Target, a rhodanese family protein from Campylobacterales: MNNILKNVHPQDIEPFIDENTPIIDIRREDEFIATGIIKGAHKLTFFNEYGQHDLEKWLKEFKEIVKDKKDKFILVCAHANRTKTVGDFLANKLSYENAYHLEGGMALWLSQGKEVVF

Starting nanobody (VHH), numbered sequentially along the chain: QVQLVESGGGLVQAGGSLRLSCAASGFTISTYSAHWYRQAPGKEREWVAAILSGRGEKHYADSVKGRFTISRDNAKNTVYLQMNSLKPEDTAVYYCNVVKFLPGGGLEDYWGQGTQVTVSA

Here is the predicted structure of the unmutated complex.
């Protein structure tokens, strides 16, 4: 059985927040500054401005947040493209059982009038 | 041209051992994360083990922890799966898969053709 990355729409996020599900924003620092982040989100940049990454370094920090492959977590990026890539890897290639990403990313979140913090 | 070729499968008695090889050509395997999957008849393909690019962090499915070891030999451009204490439940076609993140987004991945492992009671 292969695990799959699941969508969560901004309208459906409250049960996850109520359970203290980690929200992990994988955007760059300049993007955090420009839009803010979802309250309580962990800032954990995956791709730098040149599209480069350090998988093992990122995973070391990620595992401090998501300690067990059975734990739920929600990845966030600007439009859900980066989180599709990273989330698919975590679910399909590293067997994370409860990987989610925010449908439409921060773009959809903001378009729905949802709050951010700076 | 890019190629992954698995080898080392065969018939073995329960409790026995096999070493699978996944030889890469046309690219440098260490720049990819390498993975083993298996698929038994009538079942979905399941993930078995991974060795990440870079320092080679290793990950295993619970069903194989302590029995299987994934490794990489960069000089031979080859990933291995050492399978010890084999059980009939390990009978499957074993597939090698390598994965790399693309700068523009998405994943570049390649699959081998598979090698049959049959574990008799």
């Amino acid at each position: 059985m292969n695990n799959i990355l699941k969508n969560v729409h901004p309208q459906d996020i409250e049960p996850f927040i109520d359970e203290n599900t980690p929200i992990i924003d994988i955007r760059r620092e300049d993007e955090f500054i420009a839009t803010g982040i979802i309250k309580g989100a962990h800032k954990l940049t995956f791709f730098n401005e040149y599209g480069q990454h350090d998988l093992e370094k990122w995973l070391k920090e990620f595992k401090e947040i998501v300690k067990d492959k059975k734990d739920k977590f929600i990845l966030v990026c600007a439009h859900a493209n980066r989180t599709k890539t990273v989330g698919d890897f975590l679910a399909n290639k590293l067997s994370y059982e409860n990987a989610y990403h925010l449908e439409g990313g921060m773009a959809l979140w903001l378009s729905q009038g949802k709050e951010v913090v700076f | 041209q890019v190629q992954l070729v698995e080898s080392g499968g065969g018939l073995v008695q329960a409790g026995g051992s096999l070493r699978l090889s996944c030889a890469a050509s046309g690219f440098t395997i260490s720049t990819y994360s390498a993975h083993w999957y298996r698929q038994a008849p009538g079942k979905e393909r399941e993930w078995v083990a991974a060795i990440l690019s870079g320092r080679g962090e290793k990950h295993y499915a619970d069903s194989v922890k302590g029995r299987f070891t994934i490794s990489r030999d960069n000089a031979k451009n080859t990933v291995y799966l050492q399978m010890n204490s084999l059980k009939p439940e390990d009978t499957a076609v074993y597939y090698c898969n390598v994965v790399k993140f693309l700068p523009g987004g998405g994943l570049e991945d390649y699959w081998g053709q598979g090698t049959q492992v049959t574990v008799s009671a």

All structures and effects on binding below are a model's predictions, plausible perhaps, but never measured.

## Variant 1

R55→S/G106→S/D109→T was far less likely to bind than the starting sequence, by the model. In the parent, R55 (CDR2) and G106 (CDR3) made backbone hydrogen bonds to the target's E56 and T85, while D109 (CDR3) formed a salt bridge with its K93. Threonine cannot supply that negative charge, but the variant had no reliable placement, and the three effects could not be separated.

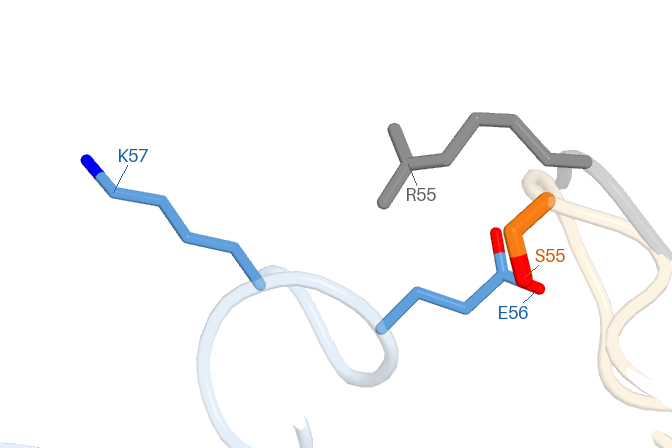
R55→S near target E56 and K57, overlaid on the parent's pose, with the old side chain gray, the new one orange and target residues blue. Each close-up shows one of several predicted models, with close polar atoms joined by dashes; some don't hold up in repeat predictions, and the text doesn't count them.

## Variant 2

The calculation strongly disfavored F101→Y/P103→Y/L107→H, all in CDR3. F101 had nestled among target F46, H53, L55, T85, V86 and F89, L107 lay against T85 and F89, and P103 grazed G51. No trustworthy complex emerged. Adding polar groups to this largely hydrophobic patch may have been costly, though no single mutation could be blamed.

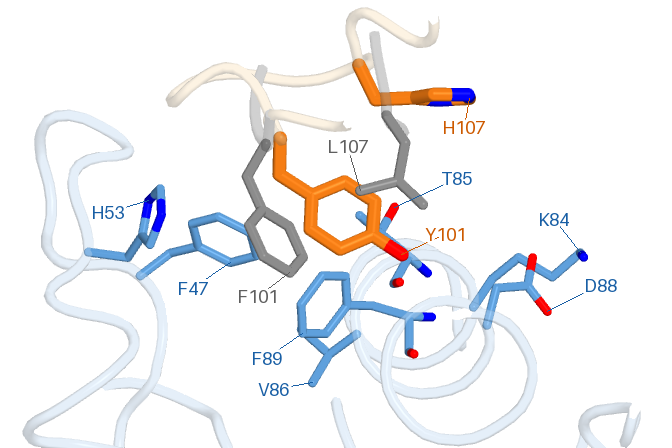
F101→Y and L107→H overlaid on the parent's pose, near target F47, H53, T85, V86 and F89.

## Variant 3

G106→D alone came out far behind in the prediction. The glycine's backbone had hydrogen-bonded to target T85, and the model could not confidently dock the mutant. Aspartate restricts the backbone more than glycine, so it may have disturbed CDR3 in this particular sequence context.

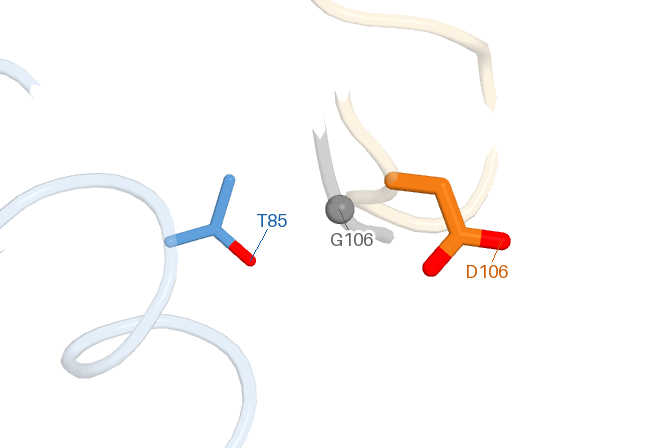
G106→D beside target T85.

## Variant 4

With G56→D in CDR2, the prediction was essentially unchanged, and the parent sequence was retained. The backbone hydrogen bond to target E56 survived, as suits a contact that needs no particular side chain. Elsewhere, the nanobody's H35 gained packing against target F89 and its R55 paired with target D54, while framework R45 lost its backbone bond to target N2.

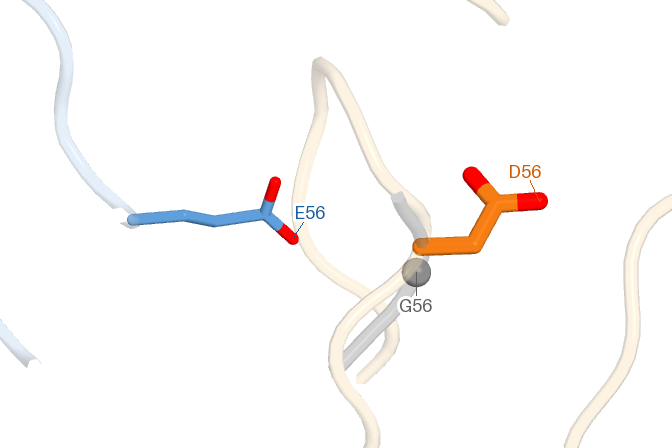
G56→D beside target E56.

## Variant 5

G105→S made binding much less likely, by the model. This CDR3 glycine had only brushed target T85, yet the mutant found no convincing pose. So slight a contact did not explain the result; perhaps the loop needed a backbone shape that glycine adopts most easily.

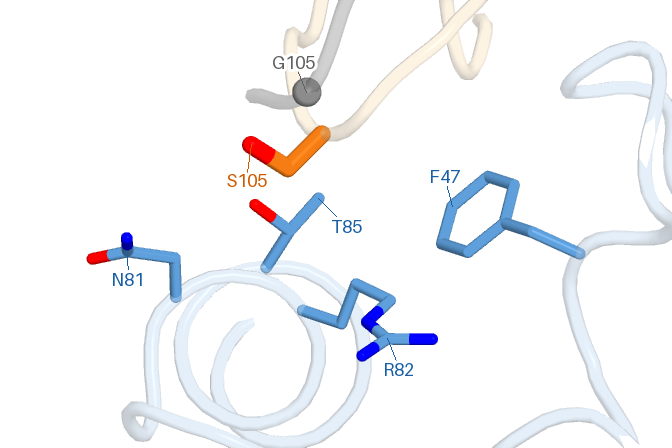
G105→S with target F47, N81, R82 and T85.

## Variant 6

L52→I/H59→D/N97→Q was heavily disfavored by the calculation. In CDR2, L52 had rested on target L55 and E56, and H59 had hydrogen-bonded to K69 while lying against L94. N97, at the base of CDR3, had hydrogen-bonded to target K93. Changes in branching, charge or reach could each have spoiled these contacts, but the pose was too uncertain to tell.

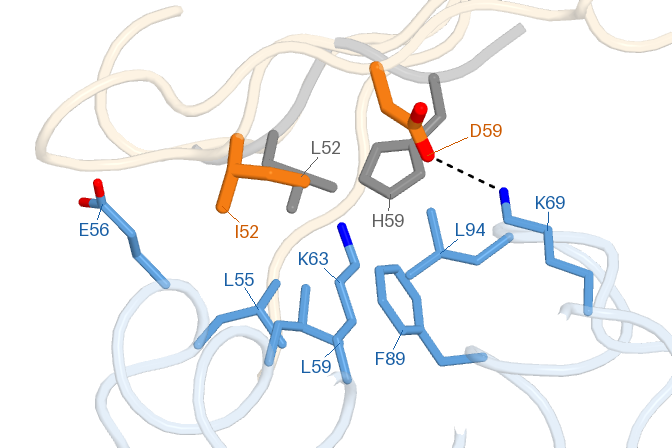
L52→I and H59→D near target L55, E56, K63, K69 and L94.

## Variant 7

L102→M in CDR3 came out level with the parent sequence and was not kept. Leucine had just skimmed target F47, and methionine made no consistent target contact, suggesting that this side chain contributed little. The bond from nanobody R45 to target N2 again disappeared without evident cost.

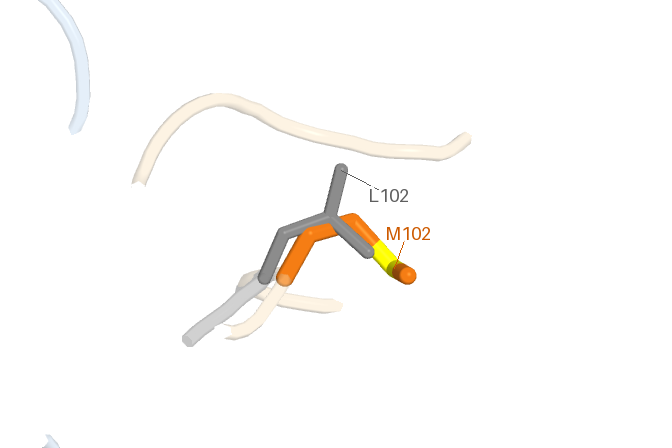
L102→M, with no target residue close enough to be drawn.

## Variant 8

A50→P/S53→T/D109→E fell behind the parent sequence in the prediction. In CDR2, position 50 still grazed target K93 and L94, and position 53 still grazed E56. E109 preserved the salt bridge to K93. However, the nanobody's L52 lost its packing on target L55 and E56, and the R45 bond was absent. Proline or the branched threonine may have shifted CDR2, although neither was tested alone.

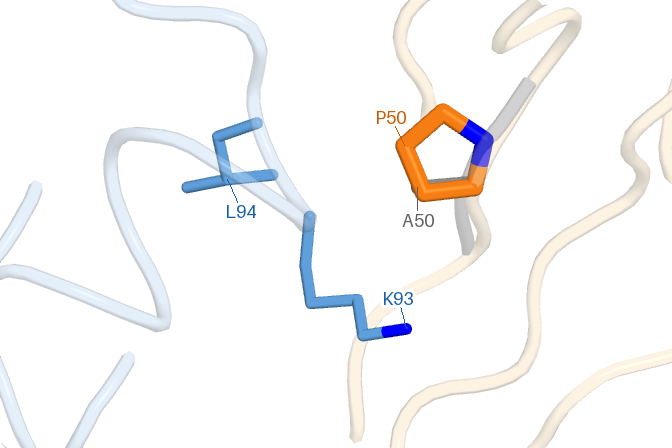
A50→P beside target K93 and L94.

## Variant 9

By the model, H35→Q/A50→Y/H59→S was far less likely to bind. H35 in CDR1 had pressed against target K93 and hydrogen-bonded to its backbone, A50 had lightly touched K93 and L94, and H59 had engaged K69 and L94. The variant could not be placed reliably. Crowding by tyrosine or the loss of either histidine could have been responsible.

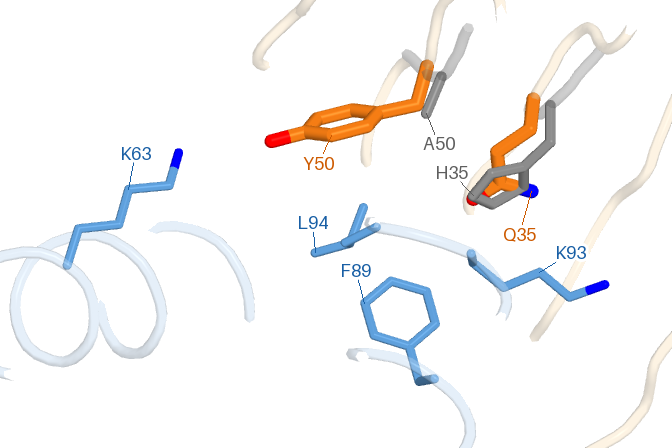
H35→Q and A50→Y near target K63, F89, K93 and L94.

## Variant 10

V99→K in CDR3 was strongly disfavored by the calculation. Valine had sat against target F89 and K93, whereas the lysine variant had no dependable pose. A long, positive side chain was probably a poor fit for a confined spot beside another lysine.

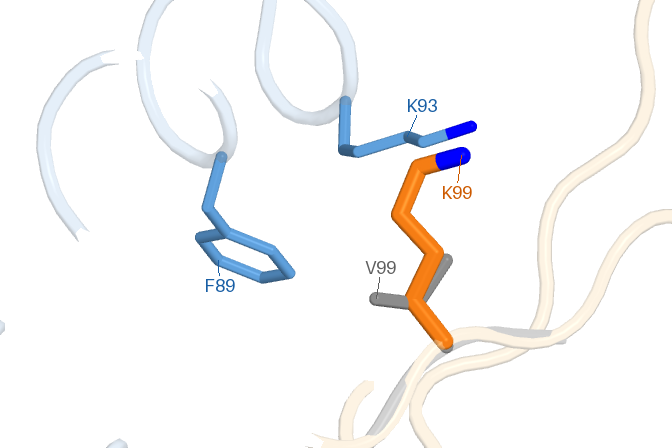
V99→K overlaid on the parent's pose, beside target F89 and K93.

## Variant 11

The prediction put F101→L far behind the parent sequence. Leucine kept this CDR3 position hydrophobic, yet the model no longer settled on a complex. The pocket lined by target F46, H53, L55, T85, V86 and F89 apparently needed more than hydrophobicity, most likely the size and flat face of phenylalanine.

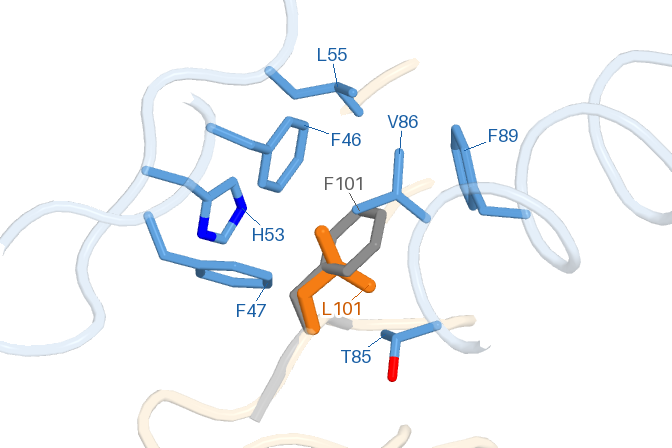
F101→L overlaid on the parent's pose, among target F46, F47, H53, L55, T85, V86 and F89.

## Variant 12

V99→Y was less likely to bind, by the model. Tyrosine still packed against target F89 and K93, but the nanobody's S33 (CDR1) lost contact with F89, its F101 lost L55, and its R45 lost N2. The larger ring seemed to be accommodated at the expense of neighboring contacts.

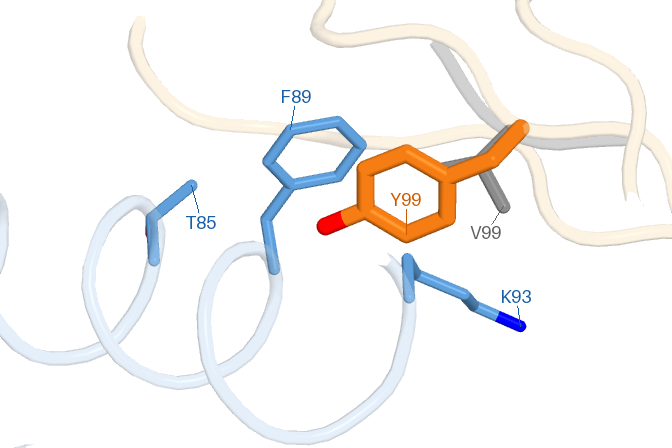
V99→Y with target T85, F89 and K93.

## Variant 13

The calculation disfavored N97→E in CDR3. Asparagine's hydrogen bond to target K93 gave way to packing and a salt bridge, but the nanobody's D109 lost its own bridge to that lysine, and the R45 bond went too. The two acids plausibly competed for one positive charge, so the new ion pair merely displaced an existing one.

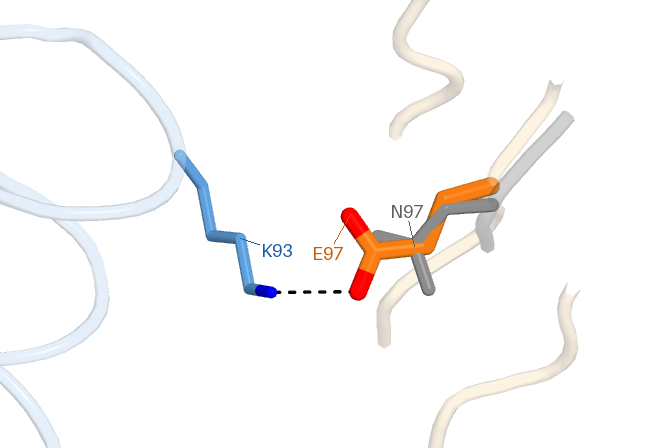
N97→E beside target K93.

## Variant 14

D109→E on its own came out ahead in the prediction and became the parent sequence. Like aspartate, glutamate formed a salt bridge with target K93, and the only contact lost was from nanobody R45 to target N2. The extra methylene may have let the carboxylate reach the lysine more comfortably. This also pointed to the CDR2 mutations as the likely trouble in variant 8.

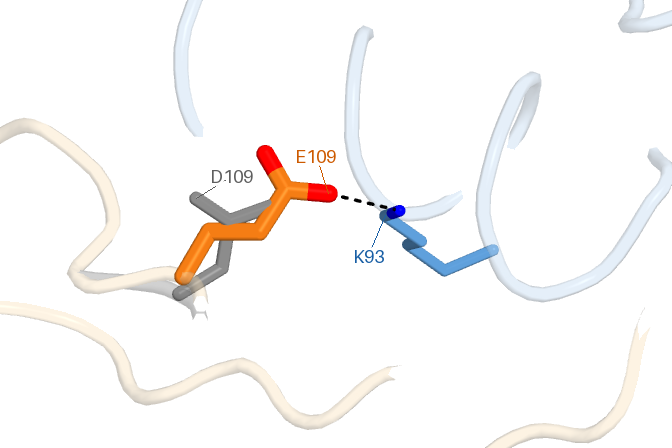
D109→E beside target K93.

## Variant 15

A50→I/F101→Y/G105→N was much less likely to bind than the new parent sequence, by the model. A50 had grazed target K93 and L94, G105 had grazed T85, and F101 had filled its pocket, now also touching F47. No credible pose was found. Each mutation added bulk, and any of them might have been too much.

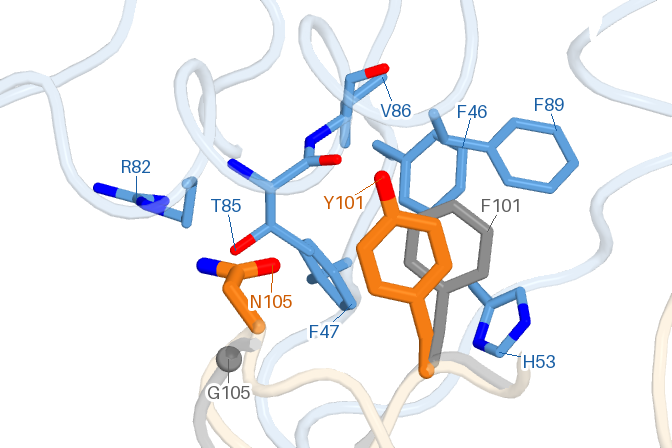
F101→Y and G105→N overlaid on the parent's pose, near target F46, F47, H53, R82, T85 and F89.

## Variant 16

V99→A was favored by the calculation and carried forward alongside E109. Where valine had packed against target F89 and K93, alanine touched them only lightly, and no new contact accounted for the gain. Taken with the lysine and tyrosine results, this suggested a cramped site where a smaller residue let the surrounding side chains settle.

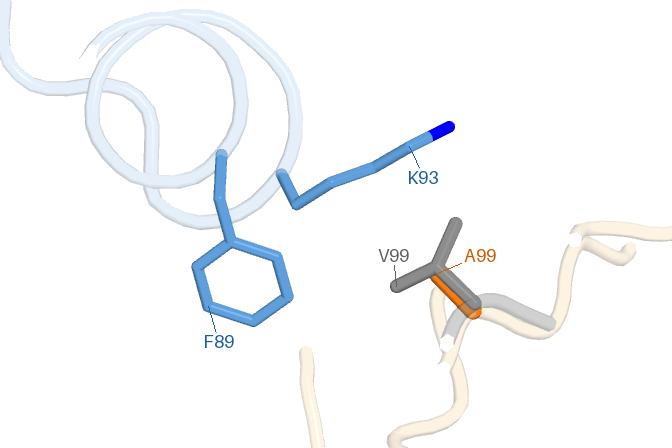
V99→A beside target F89 and K93.

## Variant 17

R55→G/G104→S/G106→D came out ahead in the prediction, and all three mutations joined the parent sequence. G55 kept the CDR2 backbone bond to target E56, while CDR3 position 104 had no stable target contact before or after. D106 only skimmed target T85, and the backbone bond to that threonine passed to G105.

G106→D had been strongly disfavored alone in the starting sequence, so its effect evidently depended on context. The other mutations, including the inherited A99 and E109, may have allowed CDR3 to rearrange. None of the three could be credited individually.

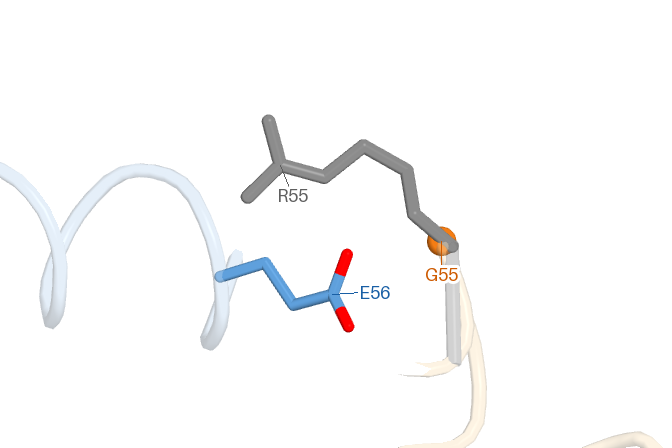
R55→G beside target E56.

## Variant 18

S53→A in CDR2 made no real difference to the prediction and was not adopted. Serine had no persistent target contact in this parent, and alanine merely brushed target E56, so the hydroxyl appeared dispensable.

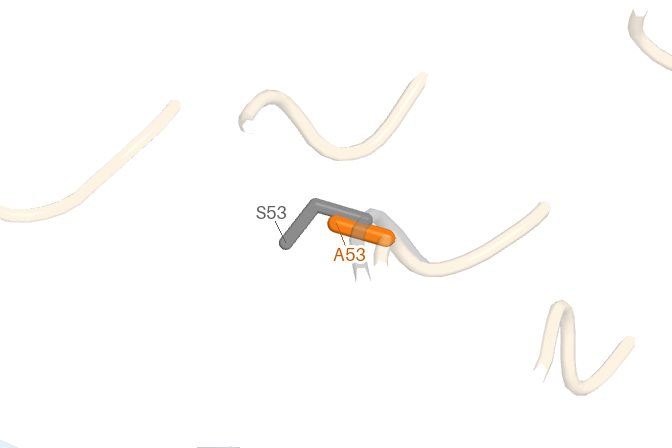
S53→A, with no target residue near enough to be shown.

## Variant 19

The calculation strongly disfavored S33→H/H35→Y/F101→Y. In CDR1, S33 and H35 had both packed on target F89, with H35 also holding K93 through packing and a bond to its backbone. F101 had occupied the adjoining pocket. Enlarging all three may have overcrowded the area around F89, but the model offered no reliable pose to confirm it.

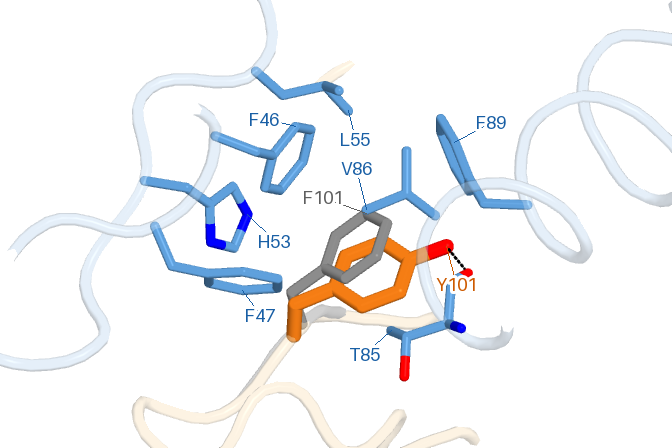
F101→Y among target F46, F47, H53, L55, T85, V86 and F89.

## What the predictions favor

The best design was variant 17, carrying R55→G/V99→A/G104→S/G106→D/D109→E. It was far more likely to bind than the starting nanobody, by the model, and its interface was confidently predicted.

Final sequence: QVQLVESGGGLVQAGGSLRLSCAASGFTISTYSAHWYRQAPGKEREWVAAILSGGGEKHYADSVKGRFTISRDNAKNTVYLQMNSLKPEDTAVYYCNVAKFLPSGDLEEYWGQGTQVTVSA

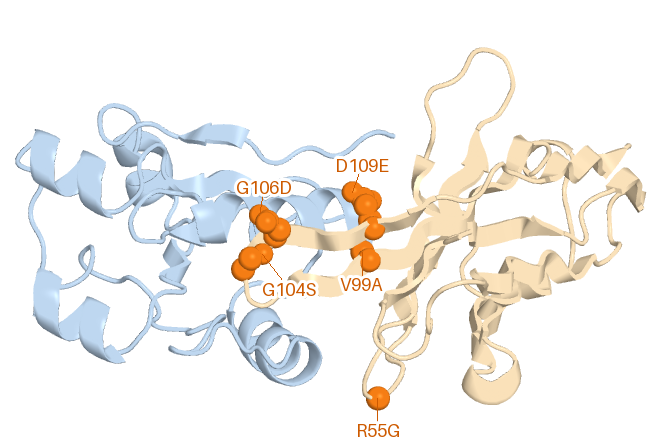
The whole final complex, with the target pale blue, the nanobody pale orange and side chains that differ from the start as orange spheres.

The predictions favored phenylalanine at nanobody position 101, in the pocket formed by target F46, F47, H53, L55, T85, V86 and F89. Leucine was a poor substitute, and every variant with tyrosine there fared badly, though always alongside other mutations. Nanobody S33, H35 and L107 also covered F89, and neighboring position 99 did best as a small alanine.

Target K93, on the same helix as F89, was the polar center. It was best served by glutamate at nanobody position 109 and neutral asparagine at 97. Nanobody H35 and framework W47 packed against it and bonded to its backbone, while framework Y37 bonded to target N92.

In CDR2, the backbone of positions 55 to 57 held target E56, and L52 packed against it. Nanobody E57 and framework D62 paired with target K63 and K70, and H59 engaged K69 and L94, although none of these was tested alone. Glycine was preferred at nanobody position 105, whose backbone ended up bonding to target T85.

The predictions argued against bulk or positive charge at 99, a competing acid at 97, and replacing F101 or G105. Variants that enlarged A50 also lost ground, though never with that change alone, and aspartate at 106 was tolerated only in the company of other mutations.